# Swapping residues in a nanobody against an integron gene cassette protein

The starting design was a nanobody (VHH) of 119 residues, modelled against a bacterial integron gene cassette protein. It sat with its CDR3 loop alongside the target strand that runs from Val64 to Phe68. Binder Asp105 and Tyr107 made backbone hydrogen bonds to target Ser67 and His65, while binder Val104, Ile106, Tyr107, Tyr108 and Trp109 rested against the strand's side chains. Salt bridges joined binder Arg101 to target Asp20 and binder Asp105 to target Arg42.

Target sequence: MAKKTTAAHLVKQGMTILVDSLRWVVLESLYDLHGNGPNQPRQIIICDAHPDRAKETGVYMRGVHFSFETSAIVELGE

Starting nanobody: QVQLVESGGGLVQAGGSLRLSCAASGSLTNVVSRGWYRQAPGKQRELVATIKNDGSIEYADSVKGRFTISRDNAKNTVYLQMNSLKPEDTAVYYCRHQQKRPNVDIYYWGQGTQVTVSS

The two are predicted to dock like this:
């Protein structure tokens, strides 16, 4: 199946993204105009580990913060 | 999968000392910054101390001279030595590791360890 991608600023709550080949469920997606310095915006994407992985491992992860350039390519998961 | 584990918190009398440790489990590469943040009830999480991979260190003004951050990169561990503790240091202390990837910065947070300083 071809990889599905989007720009970071288009990632929304409820989506699943792939980072490091792991599935992450998006809890919050925030635009930060000054995320990398004055007028250097970042998209801040806060995730939990996907429930299927957390159940299997018994390890939960609280929100991991991903800071992307707003147009960065983000791979989507199922 | 990476997990951060804090230890060393507890109850201590004012003027006392505590040493916090935070170790990363799993494989974690390209860490560019390690640090400690704290959050008191009703307040926002605030920076306490950070140490970058190049050795540069930053402290919050409120802890300068009393707290010392250090690291052991081989063990993926960061430490916070807290001396001359005051009741206003009471908070949940969180470690953070910042990993830099080509197109994303990833911030891993621990679950927190309680530090309570009684007068």
């Amino acid at each position: 199946m071809a990889k599905k991608t989007t720009a970071a600023h288009l990632v929304k709550q409820g989506m699943t993204i792939l980072v490091d080949s792991l599935r992450w469920v998006v809890l919050e997606s925030l635009y930060d105009l000054h995320g990398n310095g004055p007028n250097q915006p970042r998209q801040i994407i806060i995730c939990d580990a996907h429930p299927d992985r957390a159940k299997e491992t018994g390890v939960y992860m609280r929100g991991v913060h991903f800071s992307f350039e707003t147009s960065a390519i983000v791979e989507l998961g199922e | 999968q990476v997990q951060l584990v804090e230890s060393g918190g507890g109850l201590v009398q004012a003027g006392g000392s505590l040493r916090l440790s935070c170790a990363a489990s799993g494989s974690l590469t390209n860490v560019v910054s390690r640090g400690w943040y704290r959050q008191a009830p009703g307040k926002q999480r605030e920076l306490v101390a950070t140490i970058k991979n190049d050795g540069s260190i930053e402290y919050a003004d409120s802890v300068k001279g009393r707290f010392t951050i250090s690291r052991d990169n081989a063990k993926n561990t960061v430490y916070l030595q807290m001396n001359s503790l005051k009741p206003e240091d009471t908070a949940v202390y969180y470690c953070r590791h910042q990993q830099k990837r080509p197109n994303v910065d990833i911030y891993y947070w621990g679950q927190g360890t309680q530090v309570t300083v009684s007068s």

Residues are numbered sequentially along each chain, not by an antibody scheme. All structures and outcomes here were computed from predicted interfaces, and none was measured. Each mutant was built on and compared with the reference, meaning the best design up to that point.

## 1. R101Q and Y108D

The first mutant changed CDR3 at Arg101, the salt-bridge partner of target Asp20, and at Tyr108, which lay against target Val64. It came out far behind in the prediction, with no reliable placement on the target. Losing the charge pair or putting a carboxylate beside a hydrophobic valine could have been responsible, but the swaps could not be judged separately.

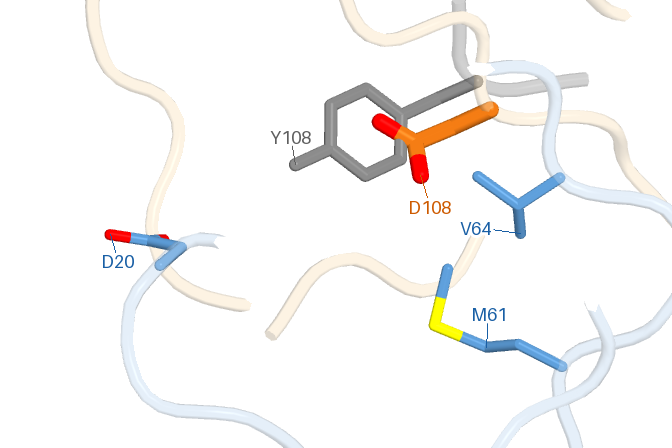
Y108D with target Asp20, Met61 and Val64; in close-ups the old side chain is gray, the new one orange and the target's residues blue. Each close-up shows one of several predicted models, with close polar atoms joined by dashes; only those that persist from model to model count as bonds in the text.

## 2. V104Q

In CDR3, Val104 nestled against the target's Phe66 and Phe68. With glutamine there, the nanobody fell far behind in the prediction and could not be docked with confidence. A longer side chain ending in a polar amide was probably a poor match for this aromatic patch.

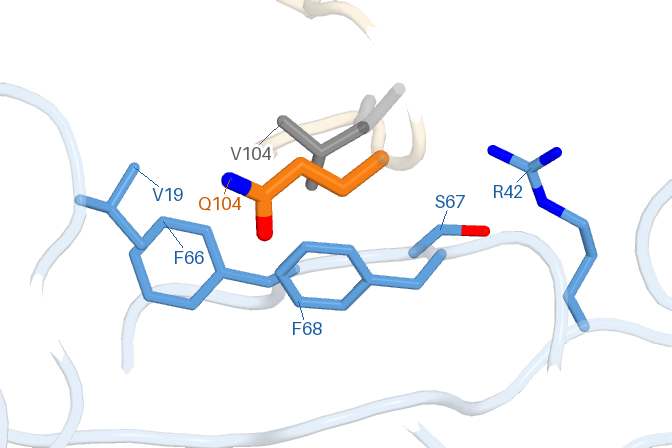
V104Q, laid onto the earlier design's pose, with target Val19, Arg42, Phe66, Ser67 and Phe68.

## 3. R101L

Leucine replaced binder Arg101, removing the charge that paired with target Asp20. The prediction put this mutant about level with the reference, which was retained. Leu101 simply leaned against Asp20, so the salt bridge appeared dispensable, perhaps because exposed charge pairs gain little over contact with water.

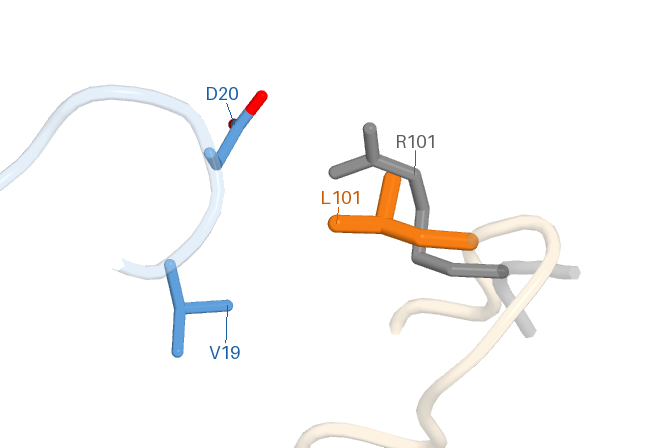
R101L with target Val19 and Asp20.

## 4. I106L and Y108F

These conservative CDR3 swaps altered Ile106, which touched target Phe66, and Tyr108, which touched target Val64. The pair came out far behind in the prediction, and no trustworthy binding arrangement emerged. Both positions stayed hydrophobic, suggesting that the shape of the isoleucine, the hydroxyl of the tyrosine, or both mattered.

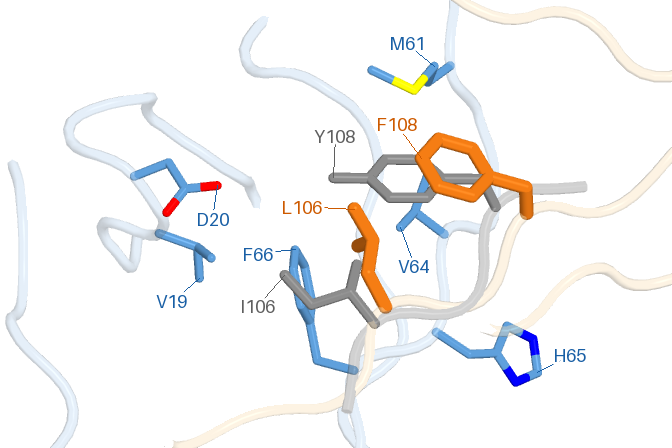
I106L and Y108F with target Val19, Asp20, Met61, Val64, His65 and Phe66.

## 5. N53I

Binder Asn53, in CDR2, had no consistent contact with the target. Swapping it for isoleucine put the mutant far ahead in the prediction, and it became the reference.

Ile53 made no lasting contact either, so direct contacts did not explain the gain. It may have influenced how the nanobody held its loops. In the new reference, binder Arg101 lay against target Asp20 as well as pairing with its charge, and binder Tyr108 reached target Met61 as well as Val64.

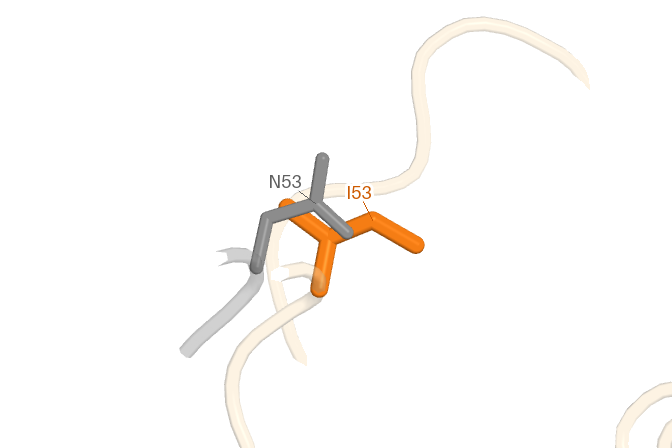
N53I, with no target residue close enough to be drawn.

## 6. Y107L

Tyr107 of CDR3 met target His65 through both a backbone hydrogen bond and side-chain packing. The leucine mutant came out behind in the prediction.

Leu107 kept both interactions and also touched target Ser67, but the nanobody shifted. Hydrogen bonds appeared from binder Gln98 to target Asn36 and from binder Trp109 to target His65. Meanwhile, binder Gln1 lost its hydrogen bond to target Arg53, and binder Tyr108 left target Met61 and Val64. The flat ring at 107 may have helped seat the neighboring residues.

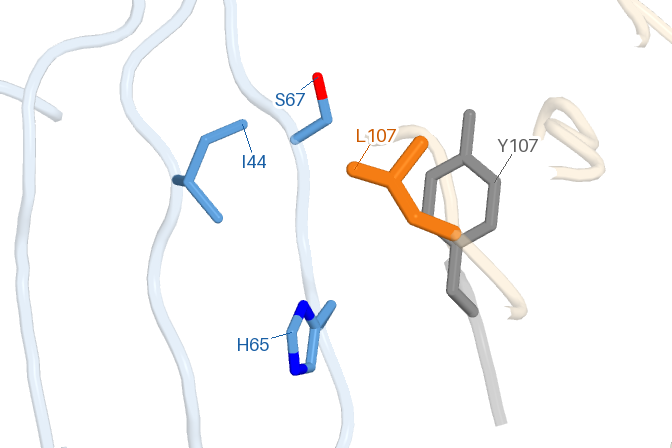
Y107L with target Ile44, His65 and Ser67.

## 7. S27Y and R101T

Both original residues were near target Asp20: Ser27 of CDR1 grazed it, and Arg101 of CDR3 lay against it in a salt bridge. This mutant finished far behind in the prediction, its position on the target uncertain. Since leucine had been tolerated at 101, the lost charge alone seemed an unlikely cause. Tyrosine's bulk or threonine's branching might have been, but neither was isolated.

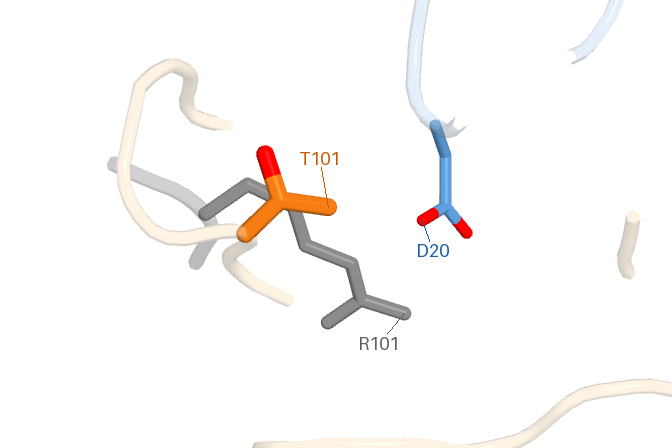
R101T with target Asp20.

## 8. D105G

Binder Asp105 formed a salt bridge to target Arg42 and a backbone hydrogen bond to target Ser67. Glycine sent the design far behind in the prediction, leaving no dependable model of the complex. It can still make backbone hydrogen bonds, but it has no charge and is unusually flexible, so it probably loosened the strand pairing while also removing the salt bridge.

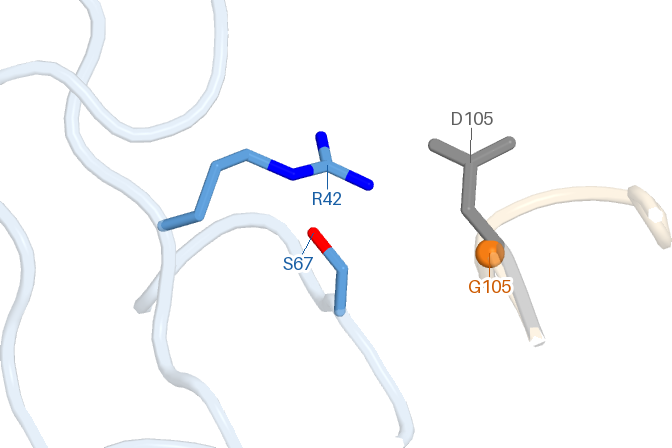
D105G with target Arg42 and Ser67.

## 9. R101S

Here binder Arg101, with its packing and salt bridge to target Asp20, gave way to a small serine. The mutant came out neither ahead nor behind to any real degree in the prediction, and the reference stood. Ser101 hydrogen-bonded to Asp20, which suggested that a neutral contact could serve about as well as a charged one.

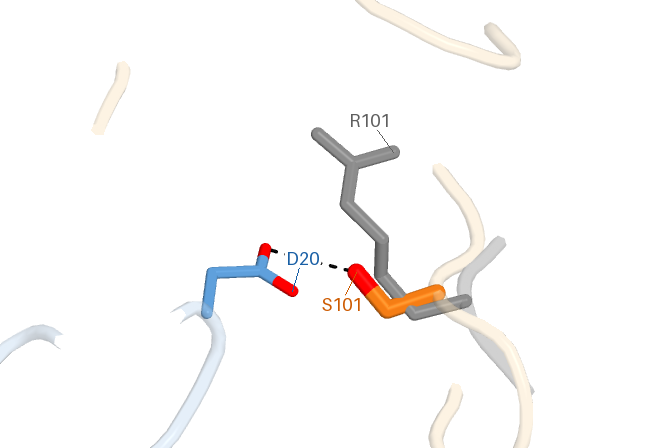
R101S with target Asp20.

## 10. N103Y

Asn103 of CDR3 only brushed the target's Ser67, Phe68, Glu69 and Ala72. Tyrosine left the prediction essentially unchanged and was not carried forward. The ring skimmed the same residues except Glu69, so this position seemed to lie at the rim, where extra bulk found little to grip.

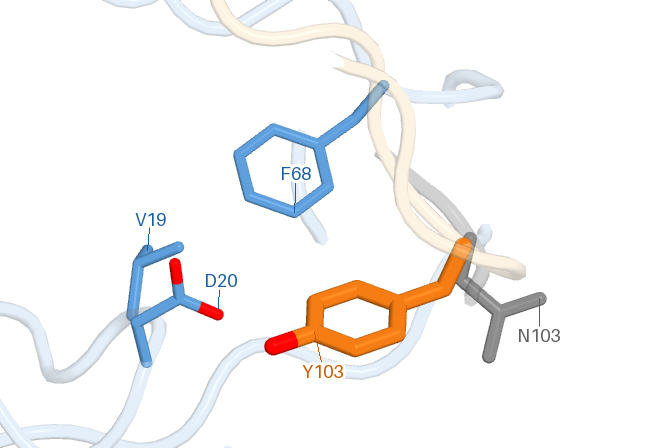
N103Y with target Val19, Asp20 and Phe68.

## 11. V104W and D105V

This mutant replaced binder Val104, which sat against target Phe66 and Phe68, and binder Asp105, which engaged target Arg42 and Ser67. In the prediction it came out far behind, without a convincing fit to the target. Tryptophan may have been too large for valine's place, and valine at 105 could not form the salt bridge. Either might have been enough.

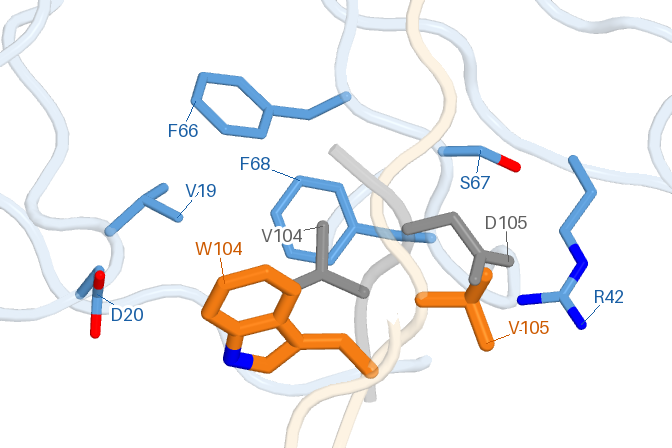
V104W and D105V with target Val19, Asp20, Arg42, Phe66, Ser67 and Phe68.

## 12. Y108H

Binder Tyr108, which covered target Met61 and Val64, became histidine. The prediction placed the mutant behind the reference. His108 made only glancing contact with target Gly63 and Val64, although binder Trp109 gained packing and a backbone hydrogen bond with Gly63. The smaller, more polar ring probably covered this hydrophobic patch less well.

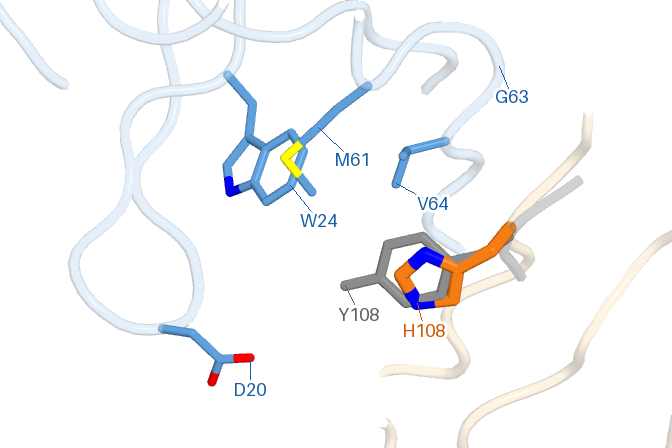
Y108H with target Asp20, Trp24, Met61, Gly63 and Val64.

## 13. I106L

Binder Ile106, resting on target Phe66, was now swapped for leucine without an accompanying change. This mutant came out far behind in the prediction. Leu106 still touched Phe66, but binder Tyr107 no longer lay against target His65.

Isoleucine branches at the beta carbon and favors an extended backbone, so it may have held this segment in a better shape than its isomer could. The swap might also have accounted for mutant 4, although that was built on an earlier reference.

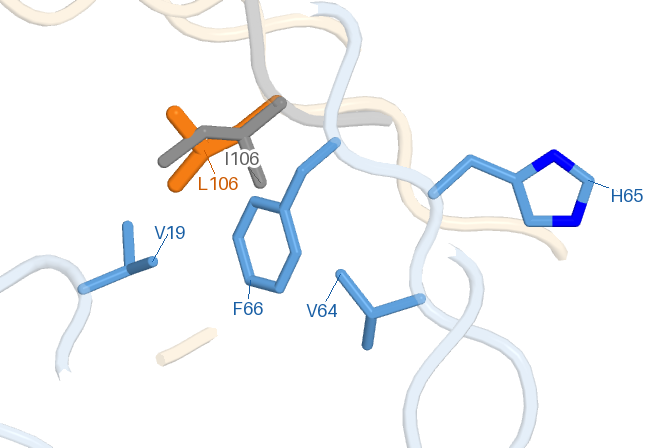
I106L with target Val19, Val64, His65 and Phe66.

## 14. R101Y

Tyrosine took the place of binder Arg101, which had been packed against and charge-paired with target Asp20. The result was behind the reference in the prediction. Tyr101 found no stable partner on the target. Arginine, leucine and serine had each reached Asp20 in some way, so keeping that contact seemed to matter more than its chemistry.

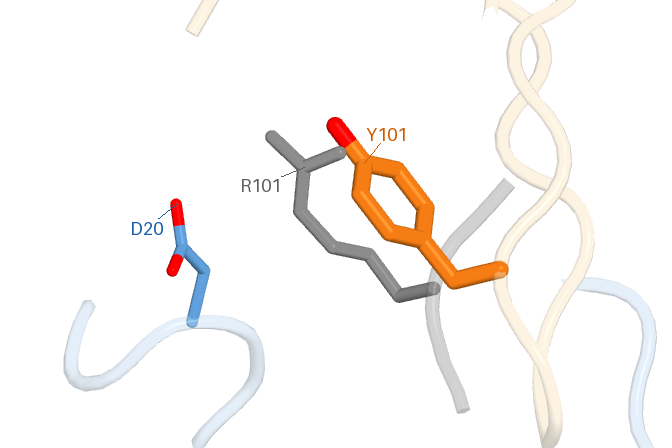
R101Y with target Asp20.

## 15. K52S and Q98H

Neither Lys52 in CDR2 nor Gln98 in CDR3 touched the target consistently. Swapped together, they came out ahead in the prediction, and this mutant became the reference. Ser52 and His98 also lacked regular contacts, leaving the gain unexplained at the interface. An effect within the nanobody was plausible, but neither swap could be credited alone.

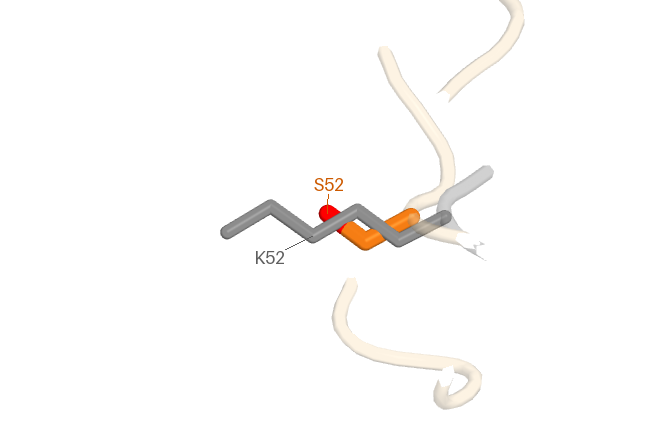
K52S, with no target residue close enough to be drawn.

## 16. I53N

This swap returned binder Ile53, which had no persistent target contact, to the original asparagine. The design dropped far behind in the prediction. Asn53 did not engage the target either, yet binder Arg101 lost its packing against target Asp20. This mirrored mutant 5 and supported the idea that isoleucine acted indirectly, perhaps by positioning CDR3.

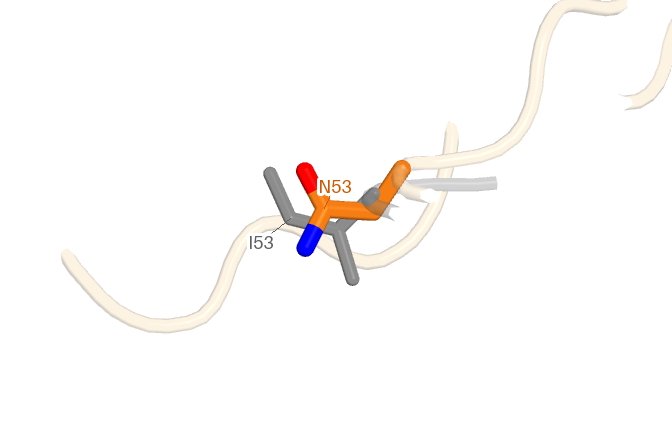
I53N, with no target residue close enough to be drawn.

## 17. Q99E

Gln99 of CDR3, which made no regular contact with the target, became negatively charged glutamate. The mutant came out ahead in the prediction and took over as the reference.

Glu99 did not settle against the target, and the one new feature placed binder Lys100 near target Arg42, normally an unfavorable meeting of like charges. The contacts therefore did not explain the result, though glutamate may have offset some of the loop's positive charge.

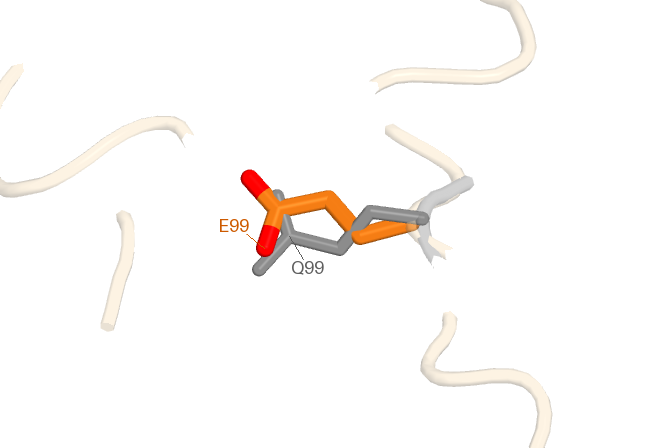
Q99E, with no target residue close enough to be drawn.

## 18. T29I

Thr29 in CDR1 had no sustained contact with the target. With isoleucine, the mutant roughly tied the reference in the prediction and was not kept. Ile29 likewise had no steady partner, so added hydrophobicity here seemed to offer nothing.

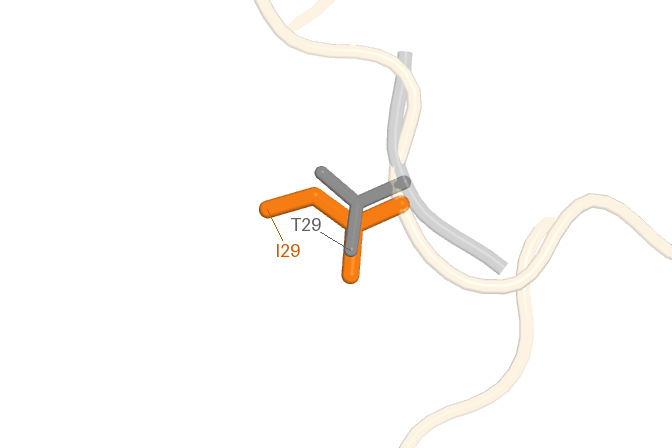
T29I, with no target residue close enough to be drawn.

## The final design and what the target wants

The best design was mutant 17, carrying K52S, N53I, Q98H and Q99E. It came out far ahead of the start in the prediction, with a confidently modelled interface, although none of the swapped residues touched the target consistently.

Final nanobody: QVQLVESGGGLVQAGGSLRLSCAASGSLTNVVSRGWYRQAPGKQRELVATISIDGSIEYADSVKGRFTISRDNAKNTVYLQMNSLKPEDTAVYYCRHHEKRPNVDIYYWGQGTQVTVSS

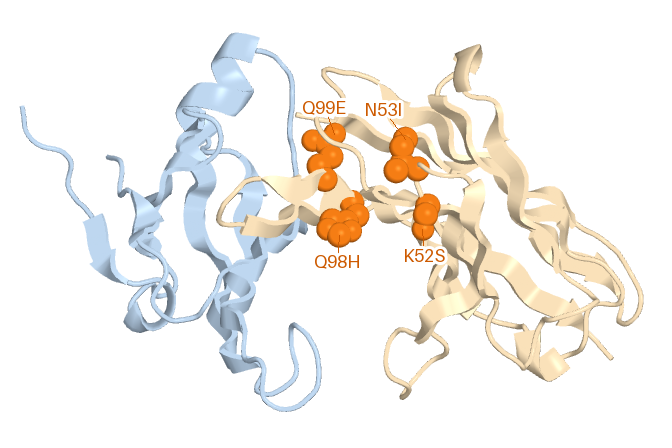
The whole final complex, with the target pale blue, the binder pale orange and side chains that differ from the start as orange spheres.

The predictions favored an extended CDR3 paired with the target's Val64 to Phe68 strand, with binder positions 104 to 109 carrying the interface. They preferred a compact valine at 104 against target Phe66 and Phe68, aspartate at 105 facing target Arg42, and beta-branched isoleucine at 106 on target Phe66. Tyrosines did best at 107, on target His65, and at 108, over target Met61 and Val64. Binder Trp109 on target His65, Gln1 on target Leu22, Met61 and Arg53, and Gln3 on target Val59 and Met61 extended the interface but were never varied.

Binder position 101 accepted arginine, leucine or serine, each reaching target Asp20, and positions 29 and 103 tolerated the swaps tried. Away from direct contact, the predictions strongly favored Ile53, and also favored Glu99 and the Ser52 and His98 pair. They argued against tyrosine at 101, glutamine at 104, glycine at 105, leucine at 106 or 107, and histidine at 108.